A lone histidine, the only one in the chain, sits on a β-strand of bacterial ferrous iron transport protein A. The site considered here runs along that strand, with a proline-containing loop on one side and a helix on the other. The binder is a 73-residue miniprotein.

Target sequence: MKTLNDLTKGQTARISCYLPRFTAARRLMELGLMPGTLVRFVKAAPLGDPIALEVDGRHLSLRRVDAAQINVQSV

Starting binder sequence: SLNFPENIKSEDIFDLLEEVLKIPDKEERLAGIKRVIEIGQNLPGFMFVGYTTEELIKMLLAQGEEYREEYLN

Here is the predicted structure of the unmutated complex.
């Protein structure tokens, strides 16, 4: 099972689904992180958390605990 | 002292965070952290997701202390 938290620098993956108990899923989908969307890992903060992601030319920081709740497929 | 570029892009935010975490003086580091958070919050193409401003400050201050221990040991 691969999640956004498993990406490393430069990797792109497609969101497949959110884990069932993830309460922030709706908020992230409103920001554009829908199932089927491509997400690219940009880099991590200096001590590894949060991570910076690129979606549709925009950048966002996401906590690794949240990234681990988002299943992805390799592209 | 910090010198922030005039044309900061959304992709630069994490690089700026790394620079401010290197500041030795805790009060100056705090001011830098707050400044970078403010810049990121005002960039149309960037968002800090899952954090309040207070949570970001608290987390980044803690990271700054830990980073300095690793960097300076």
């Amino acid at each position: 099972m691969k999640t956004l938290n498993d990406l490393t620098k430069g990797q792109t993956a497609r969101i497949s689904c959110y884990l069932p108990r993830f309460t922030a899923a709706r908020r992230l989908m409103e920001l554009g992180l829908m199932p089927g969307t491509l997400v690219r890992f940009v880099k991590a903060a200096p001590l590894g958390d949060p991570i910076a992601l690129e979606v549709d030319g925009r950048h966002l920081s996401l906590r690794r605990v949240d990234a681990a709740q988002i299943n992805v497929q390799s592209v | 002292s910090l010198n922030f570029p005039e044309n900061i892009k959304s992709e630069d935010i994490f690089d700026l965070l790394e620079e401010v975490l290197k500041i030795p003086d805790k009060e100056e580091r705090l001011a830098g952290i707050k400044r970078v958070i403010e810049i990121g919050q005002n960039l149309p193409g960037f968002m800090f997701v899952g954090y309040t401003t207070e949570e970001l400050i608290k987390m980044l201050l803690a990271q700054g202390e830990e980073y300095r221990e690793e960097y300076l040991n």

Every gain, loss and tie described here, like every structure, is computed rather than measured.

In the starting complex, binder residues G45, M47 and V49 pair through backbone hydrogen bonds with the target strand that carries the histidine, H59, and S61. The binder's first and third helices meet the target loop that runs from A45 to P50. Each candidate makes one replacement in the parent, the best design so far, and is compared with it.

The predicted effect of F14L on binding is detrimental. In the parent, F14 projects from the binder's first helix onto a patch formed by target K43, A44, A45, P50, I51, A52 and S61. The leucine candidate cannot be placed on the target with confidence, so its contacts are unknown. Leucine is hydrophobic too, but it probably covers less of this broad patch than an aromatic ring does. F14 stays.

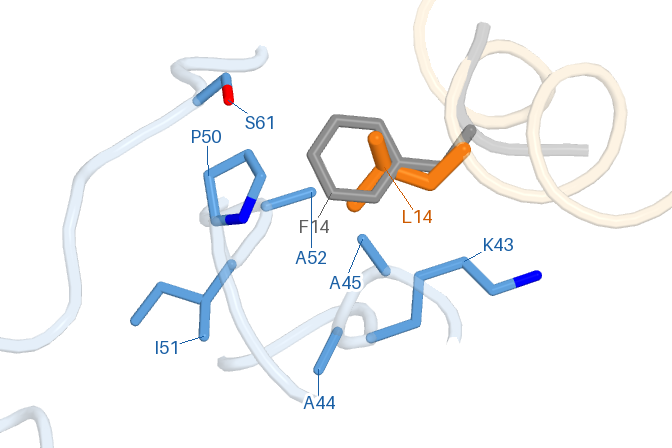
F14L, with the old side chain in gray, the new one in orange, and target K43, A44, A45, P50, I51, A52 and S61 in blue. Here and below, any dashes link polar atoms that lie close in one sampled model; the discussion ignores those that don't recur across predictions.

Q63M, applied to the same parent, is predicted to yield a much looser binder. Q63, in the binder's third helix, rests against target L47 and hydrogen-bonds to the backbone of target D49. Methionine has a similar reach but no amide with which to make that bond. No reliable complex emerges for this candidate, so the missing bond is only a likely explanation. The glutamine is retained.

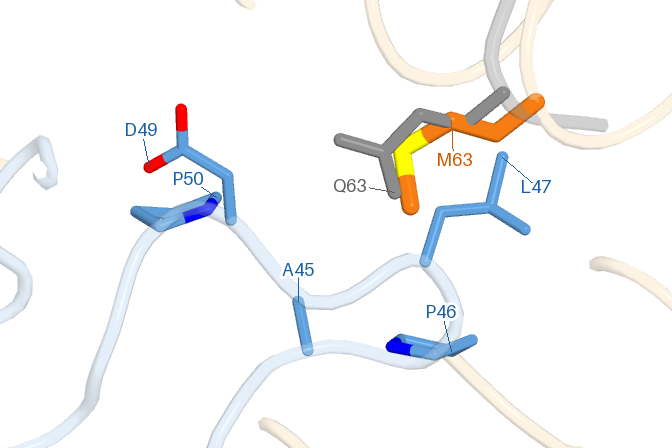
Q63M beside target A45, P46, L47, D49 and P50.

Following V49A, the binder is expected to hold the target less tightly. V49 lies in the loop just after the binder's strand, where its backbone bonds to target S61 and its side chain nestles among target L28, L31, L60 and L62. The alanine candidate's position on the target is uncertain, but a single methyl group would presumably leave this leucine cluster underfilled. The parent is unchanged.

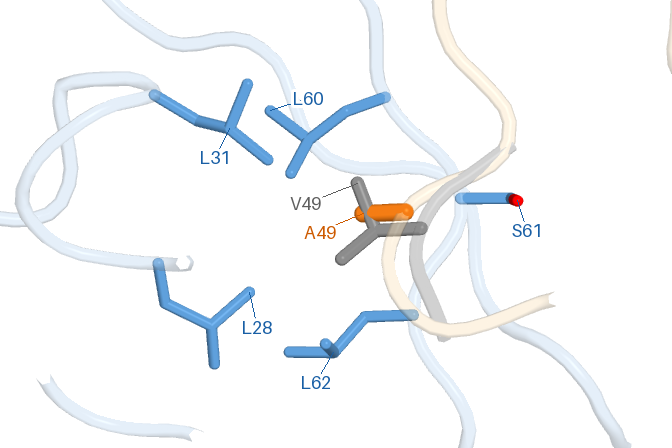
V49A among target L28, L31, L60, S61 and L62.

For E11R, the computed effect on binding is neutral. Glutamate and arginine at this position in the first helix both lie against target H59, although binder Y51 loses its contact with target P50 in the candidate. That the charge can be reversed with so little consequence suggests that the contact depends little on electrostatics. E11 remains.

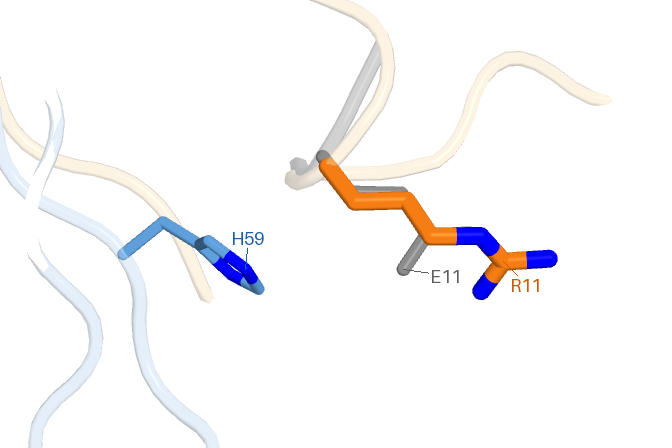
E11R next to target H59.

The effect of G50D on predicted binding is strongly favorable. The glycine, in the loop after the binder's strand, only grazes target R63. Aspartate forms a salt bridge with target R27, and a backbone hydrogen bond now links the position to R63. Elsewhere, binder E55 gains a salt bridge with R63 and binder V49 settles against target S61. Engaging these arginines appears to outweigh the cost of bringing a carboxylate near the like-charged target D66. This candidate becomes the parent.

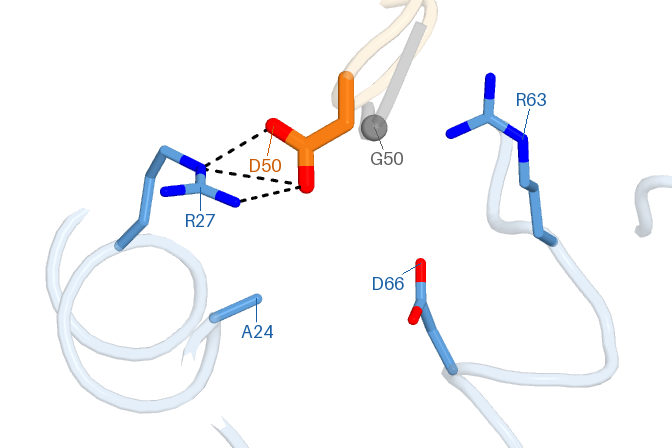
G50D with target A24, R27, R63 and D66.

Applied to this new parent, S10P yields a binder modelled as tighter. S10, in the first helix, both touches target H59 and hydrogen-bonds to it, whereas proline keeps only the packing. Binder E11 also loses its contact with H59, and binder E18 loses a salt bridge that it makes with target K43 in the parent. These losses do not explain an improvement. One possibility is that proline, which restricts the backbone and is often well suited to the start of a helix, steadies this segment. S10P is carried forward with G50D.

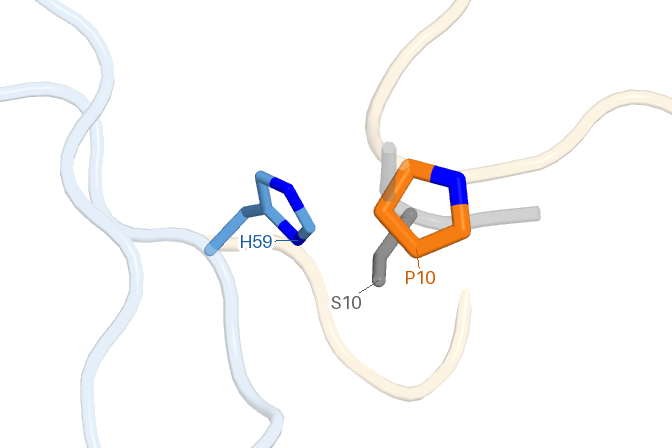
S10P alongside target H59.

After G45D, the binder is predicted to bind about as tightly as the parent. G45, in the loop leading into the binder's strand, makes a main-chain hydrogen bond with target H59. Aspartate preserves the bond and adds a contact with target R58, though no salt bridge forms. The position seems to contribute mainly through its backbone, and a nearby opposite charge does not guarantee a gain. The replacement is not adopted.

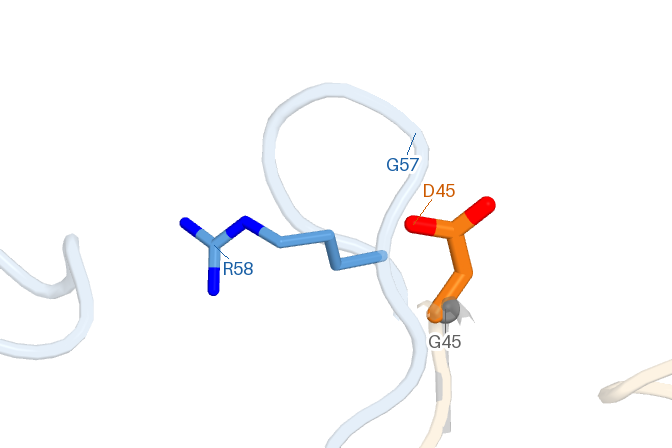
G45D near target G57 and R58.

D50W is computed to be highly unfavorable for binding. Tryptophan spreads from the binder loop across target A24, R27, L28 and D66, but it gives up the aspartate's salt bridge with R27 and the backbone hydrogen bond with target R63. The bridge from binder E55 to R63 disappears as well. Taken with the glycine result, this suggests that the charged edge of the site rewards polar pairing more than bulk. D50 is kept.

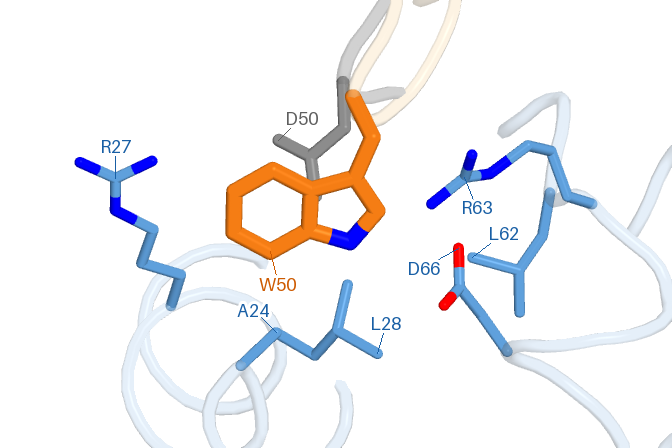
D50W against target A24, R27, L28, L62, R63 and D66.

The modelled effect of E18I on binding is severely detrimental. Both side chains reach from the first helix to target P46, and the only other change is that binder E11 regains its contact with target H59. The contacts therefore leave the loss unexplained. Isoleucine's β-branch may suit the helix less well, or the glutamate's charge may be useful near target K43 even without a salt bridge. The parent keeps E18.

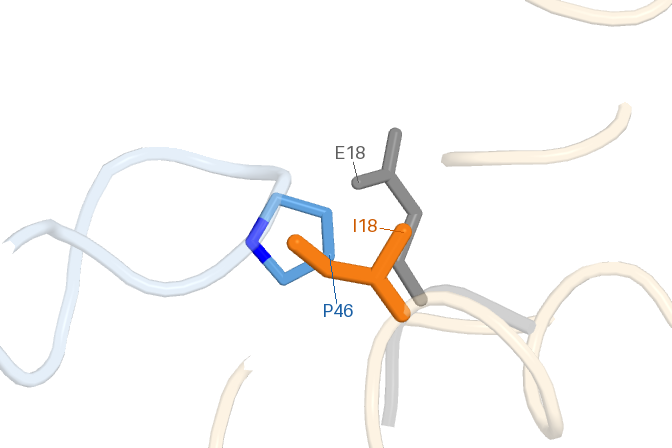
E18I beside target P46.

F46Q, introduced into the parent, gives a far weaker predicted binder. F46 belongs to the binder's strand and lies against target H59. The glutamine candidate has no dependable arrangement on the target. A flexible polar side chain is plausibly a poor substitute for a flat ring against histidine, and it may also give less support to the strand that pairs with the target. F46 stays.

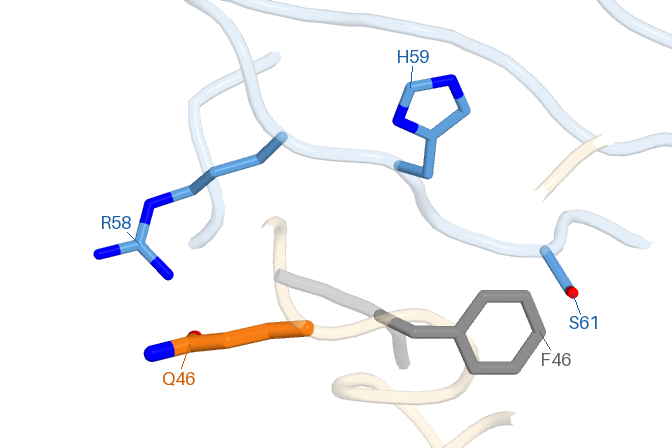
F46Q with target R58, H59 and S61.

With F48V in place, the binder is expected to bind much less tightly. F48, also in the binder's strand, makes only glancing contact with target S61, and the valine candidate yields no trustworthy complex. So small a contact cannot readily account for so large a loss. The ring may instead brace the binder's own fold and hold the strand in position. The candidate is set aside.

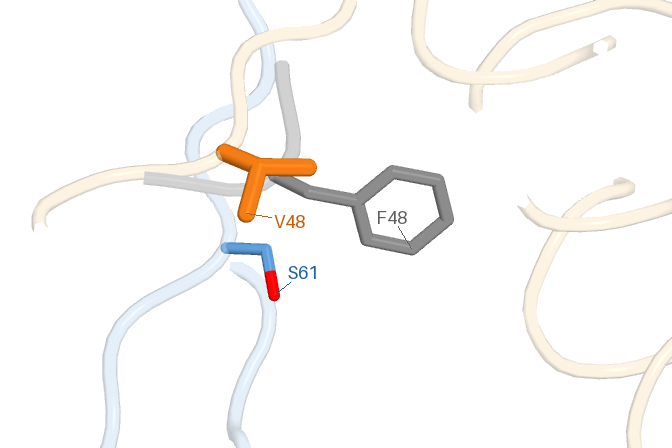
F48V near target S61.

For L21F, the prediction is a large gain in binding. Leucine at this position in the first helix touches target P46, and phenylalanine has the same partner, while binder Y51 loses its contact with target P50. No new partner accounts for the gain, so the quality of the contact may be what changes. Aromatic faces interact well with proline rings, whose slightly polarized C–H bonds can point toward the π electrons. L21F joins S10P and G50D in the parent.

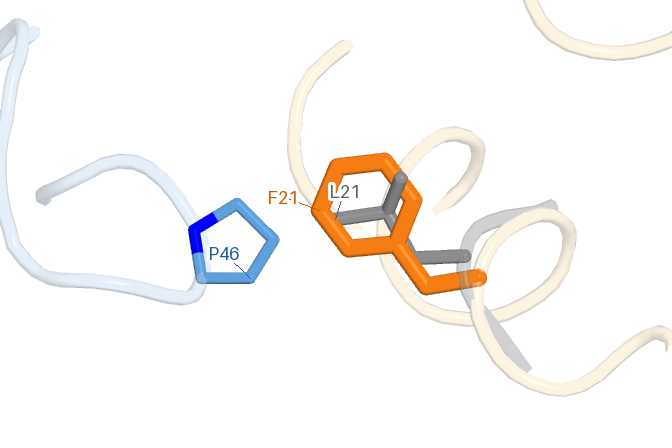
L21F next to target P46.

The effect of Y51A on computed binding is unfavorable. Y51, in the loop after the binder's strand, leans on target R63, whereas alanine makes no lasting contact with the target. The change spreads to other binder residues: D50 loses its backbone hydrogen bond with R63, E55 loses its salt bridge with R63, and M59 shifts from target P50 to R63. The tyrosine may thus hold the arginine where its other partners can reach it. Y51 is retained.

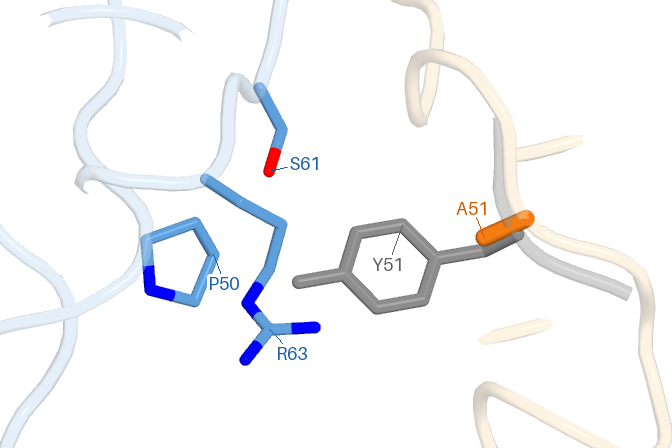
Y51A with target P50, S61 and R63.

M59K, made in the same parent, yields a binder predicted to be looser. M59 extends from the third helix to cover target P50. Lysine scarcely reaches that proline, and the salt bridge between binder E55 and target R63 is lost. A charged tip is probably a poorer match for the nonpolar ring, and it may also compete with R63 for E55. The methionine stays.

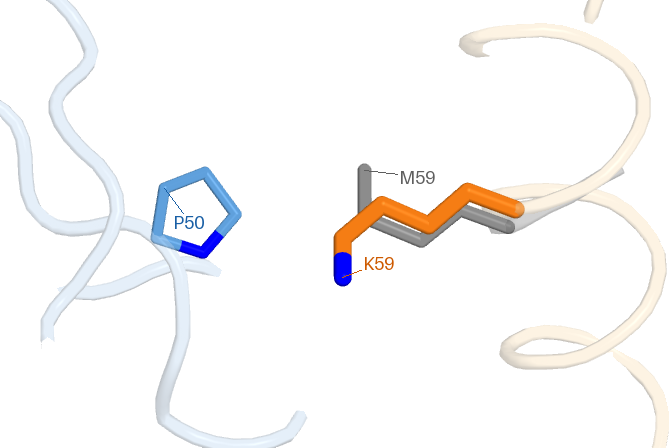
M59K beside target P50.

Following Y71I, the binder is expected to bind about as well as the parent. Y71, near the end of the third helix, lies against target L47, which isoleucine only brushes. This contact appears dispensable, perhaps because binder Q63, E66 and Y67 also meet L47 in the parent. With no advantage, the replacement is not carried forward.

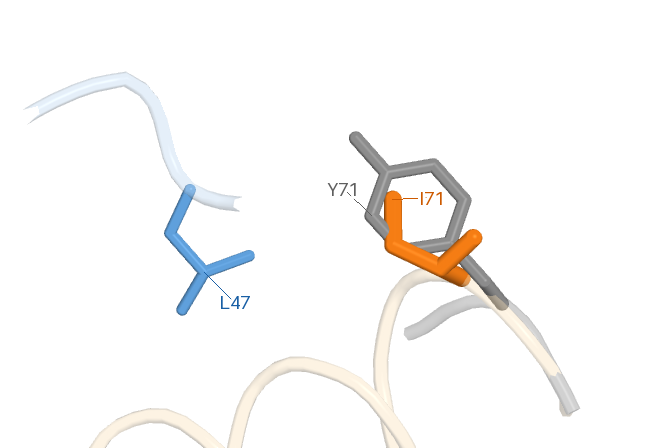
Y71I near target L47.

F48S registers as strongly unfavorable for predicted binding. The parent's phenylalanine, in the binder's strand, only skims target S61, yet the serine candidate cannot be positioned reliably. A small polar residue thus fares poorly, as does the hydrophobic, strand-favoring valine. The target contacts explain neither result, but both fit a structural role for a large side chain here. F48 remains.

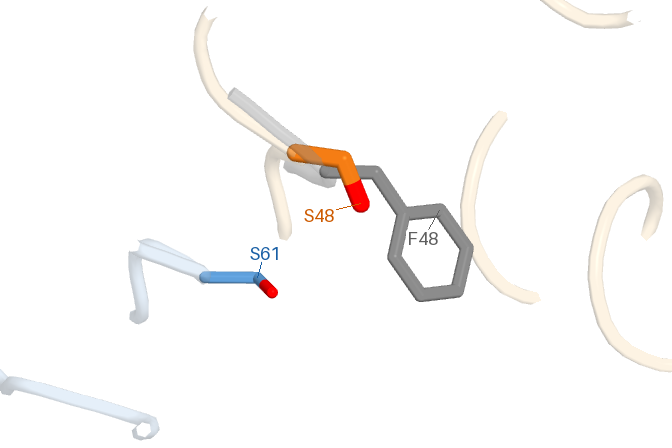
F48S alongside target S61.

The predicted effect of Q63H on binding is detrimental. Histidine keeps this third-helix position in contact with target L47 but lacks the glutamine's hydrogen bond to the backbone of target D49. Although histidine can form hydrogen bonds, its rigid ring apparently does not place a donor where the amide does. Together with the methionine result, this points to the bond as the reason glutamine is preferred. The parent stands.

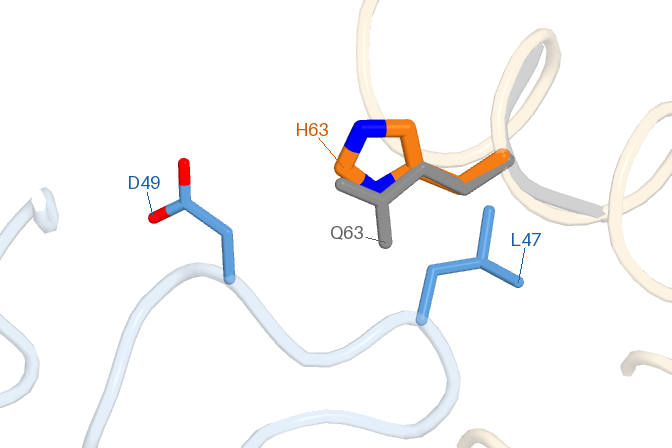
Q63H with target L47 and D49.

The best design overall carries S10P, L21F and G50D. It is predicted to bind far better than the starting binder, and its interface is modelled with confidence.

Final binder sequence: SLNFPENIKPEDIFDLLEEVFKIPDKEERLAGIKRVIEIGQNLPGFMFVDYTTEELIKMLLAQGEEYREEYLN

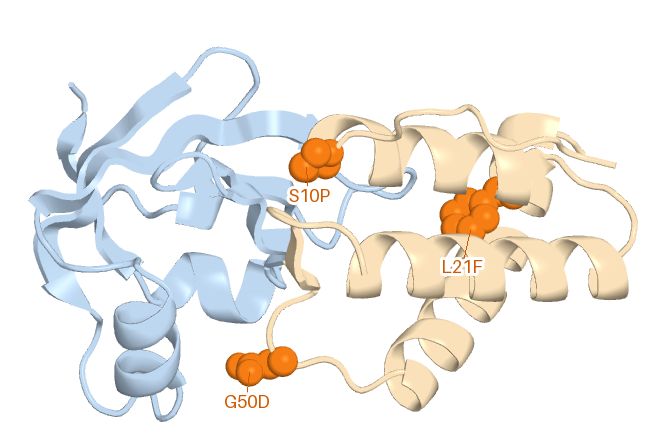
The whole final complex, with the target in pale blue, the binder in pale orange, and the side chains that differ from the start (P10, F21 and D50) as orange spheres.

Against this target, the predictions favor a binder that pairs its backbone with target H59 and S61 and supports that pairing with nonpolar side chains of sufficient size. On the binder, these are F14 on the patch around target A44 and A52, V49 in the leucine cluster, and F46 against H59. Phenylalanine is also preferred at binder position 21, facing target P46, and at position 48, where its role may be internal. Proline is favored over serine at position 10, and methionine over lysine at position 59, opposite target P50.

The favored polar contacts are specific. Binder D50 pairs with target R27, binder D50, Y51 and E55 gather around target R63, and binder Q63 bonds to the backbone of target D49. Glutamate is much preferred to isoleucine at binder position 18, for reasons the contacts do not reveal, while positions 11, 45 and 71 tolerate the one replacement tried at each. The predictions disfavor shrinking the nonpolar anchors, putting a positive charge beside target P50, and trading a well-placed salt bridge or hydrogen bond for packing alone.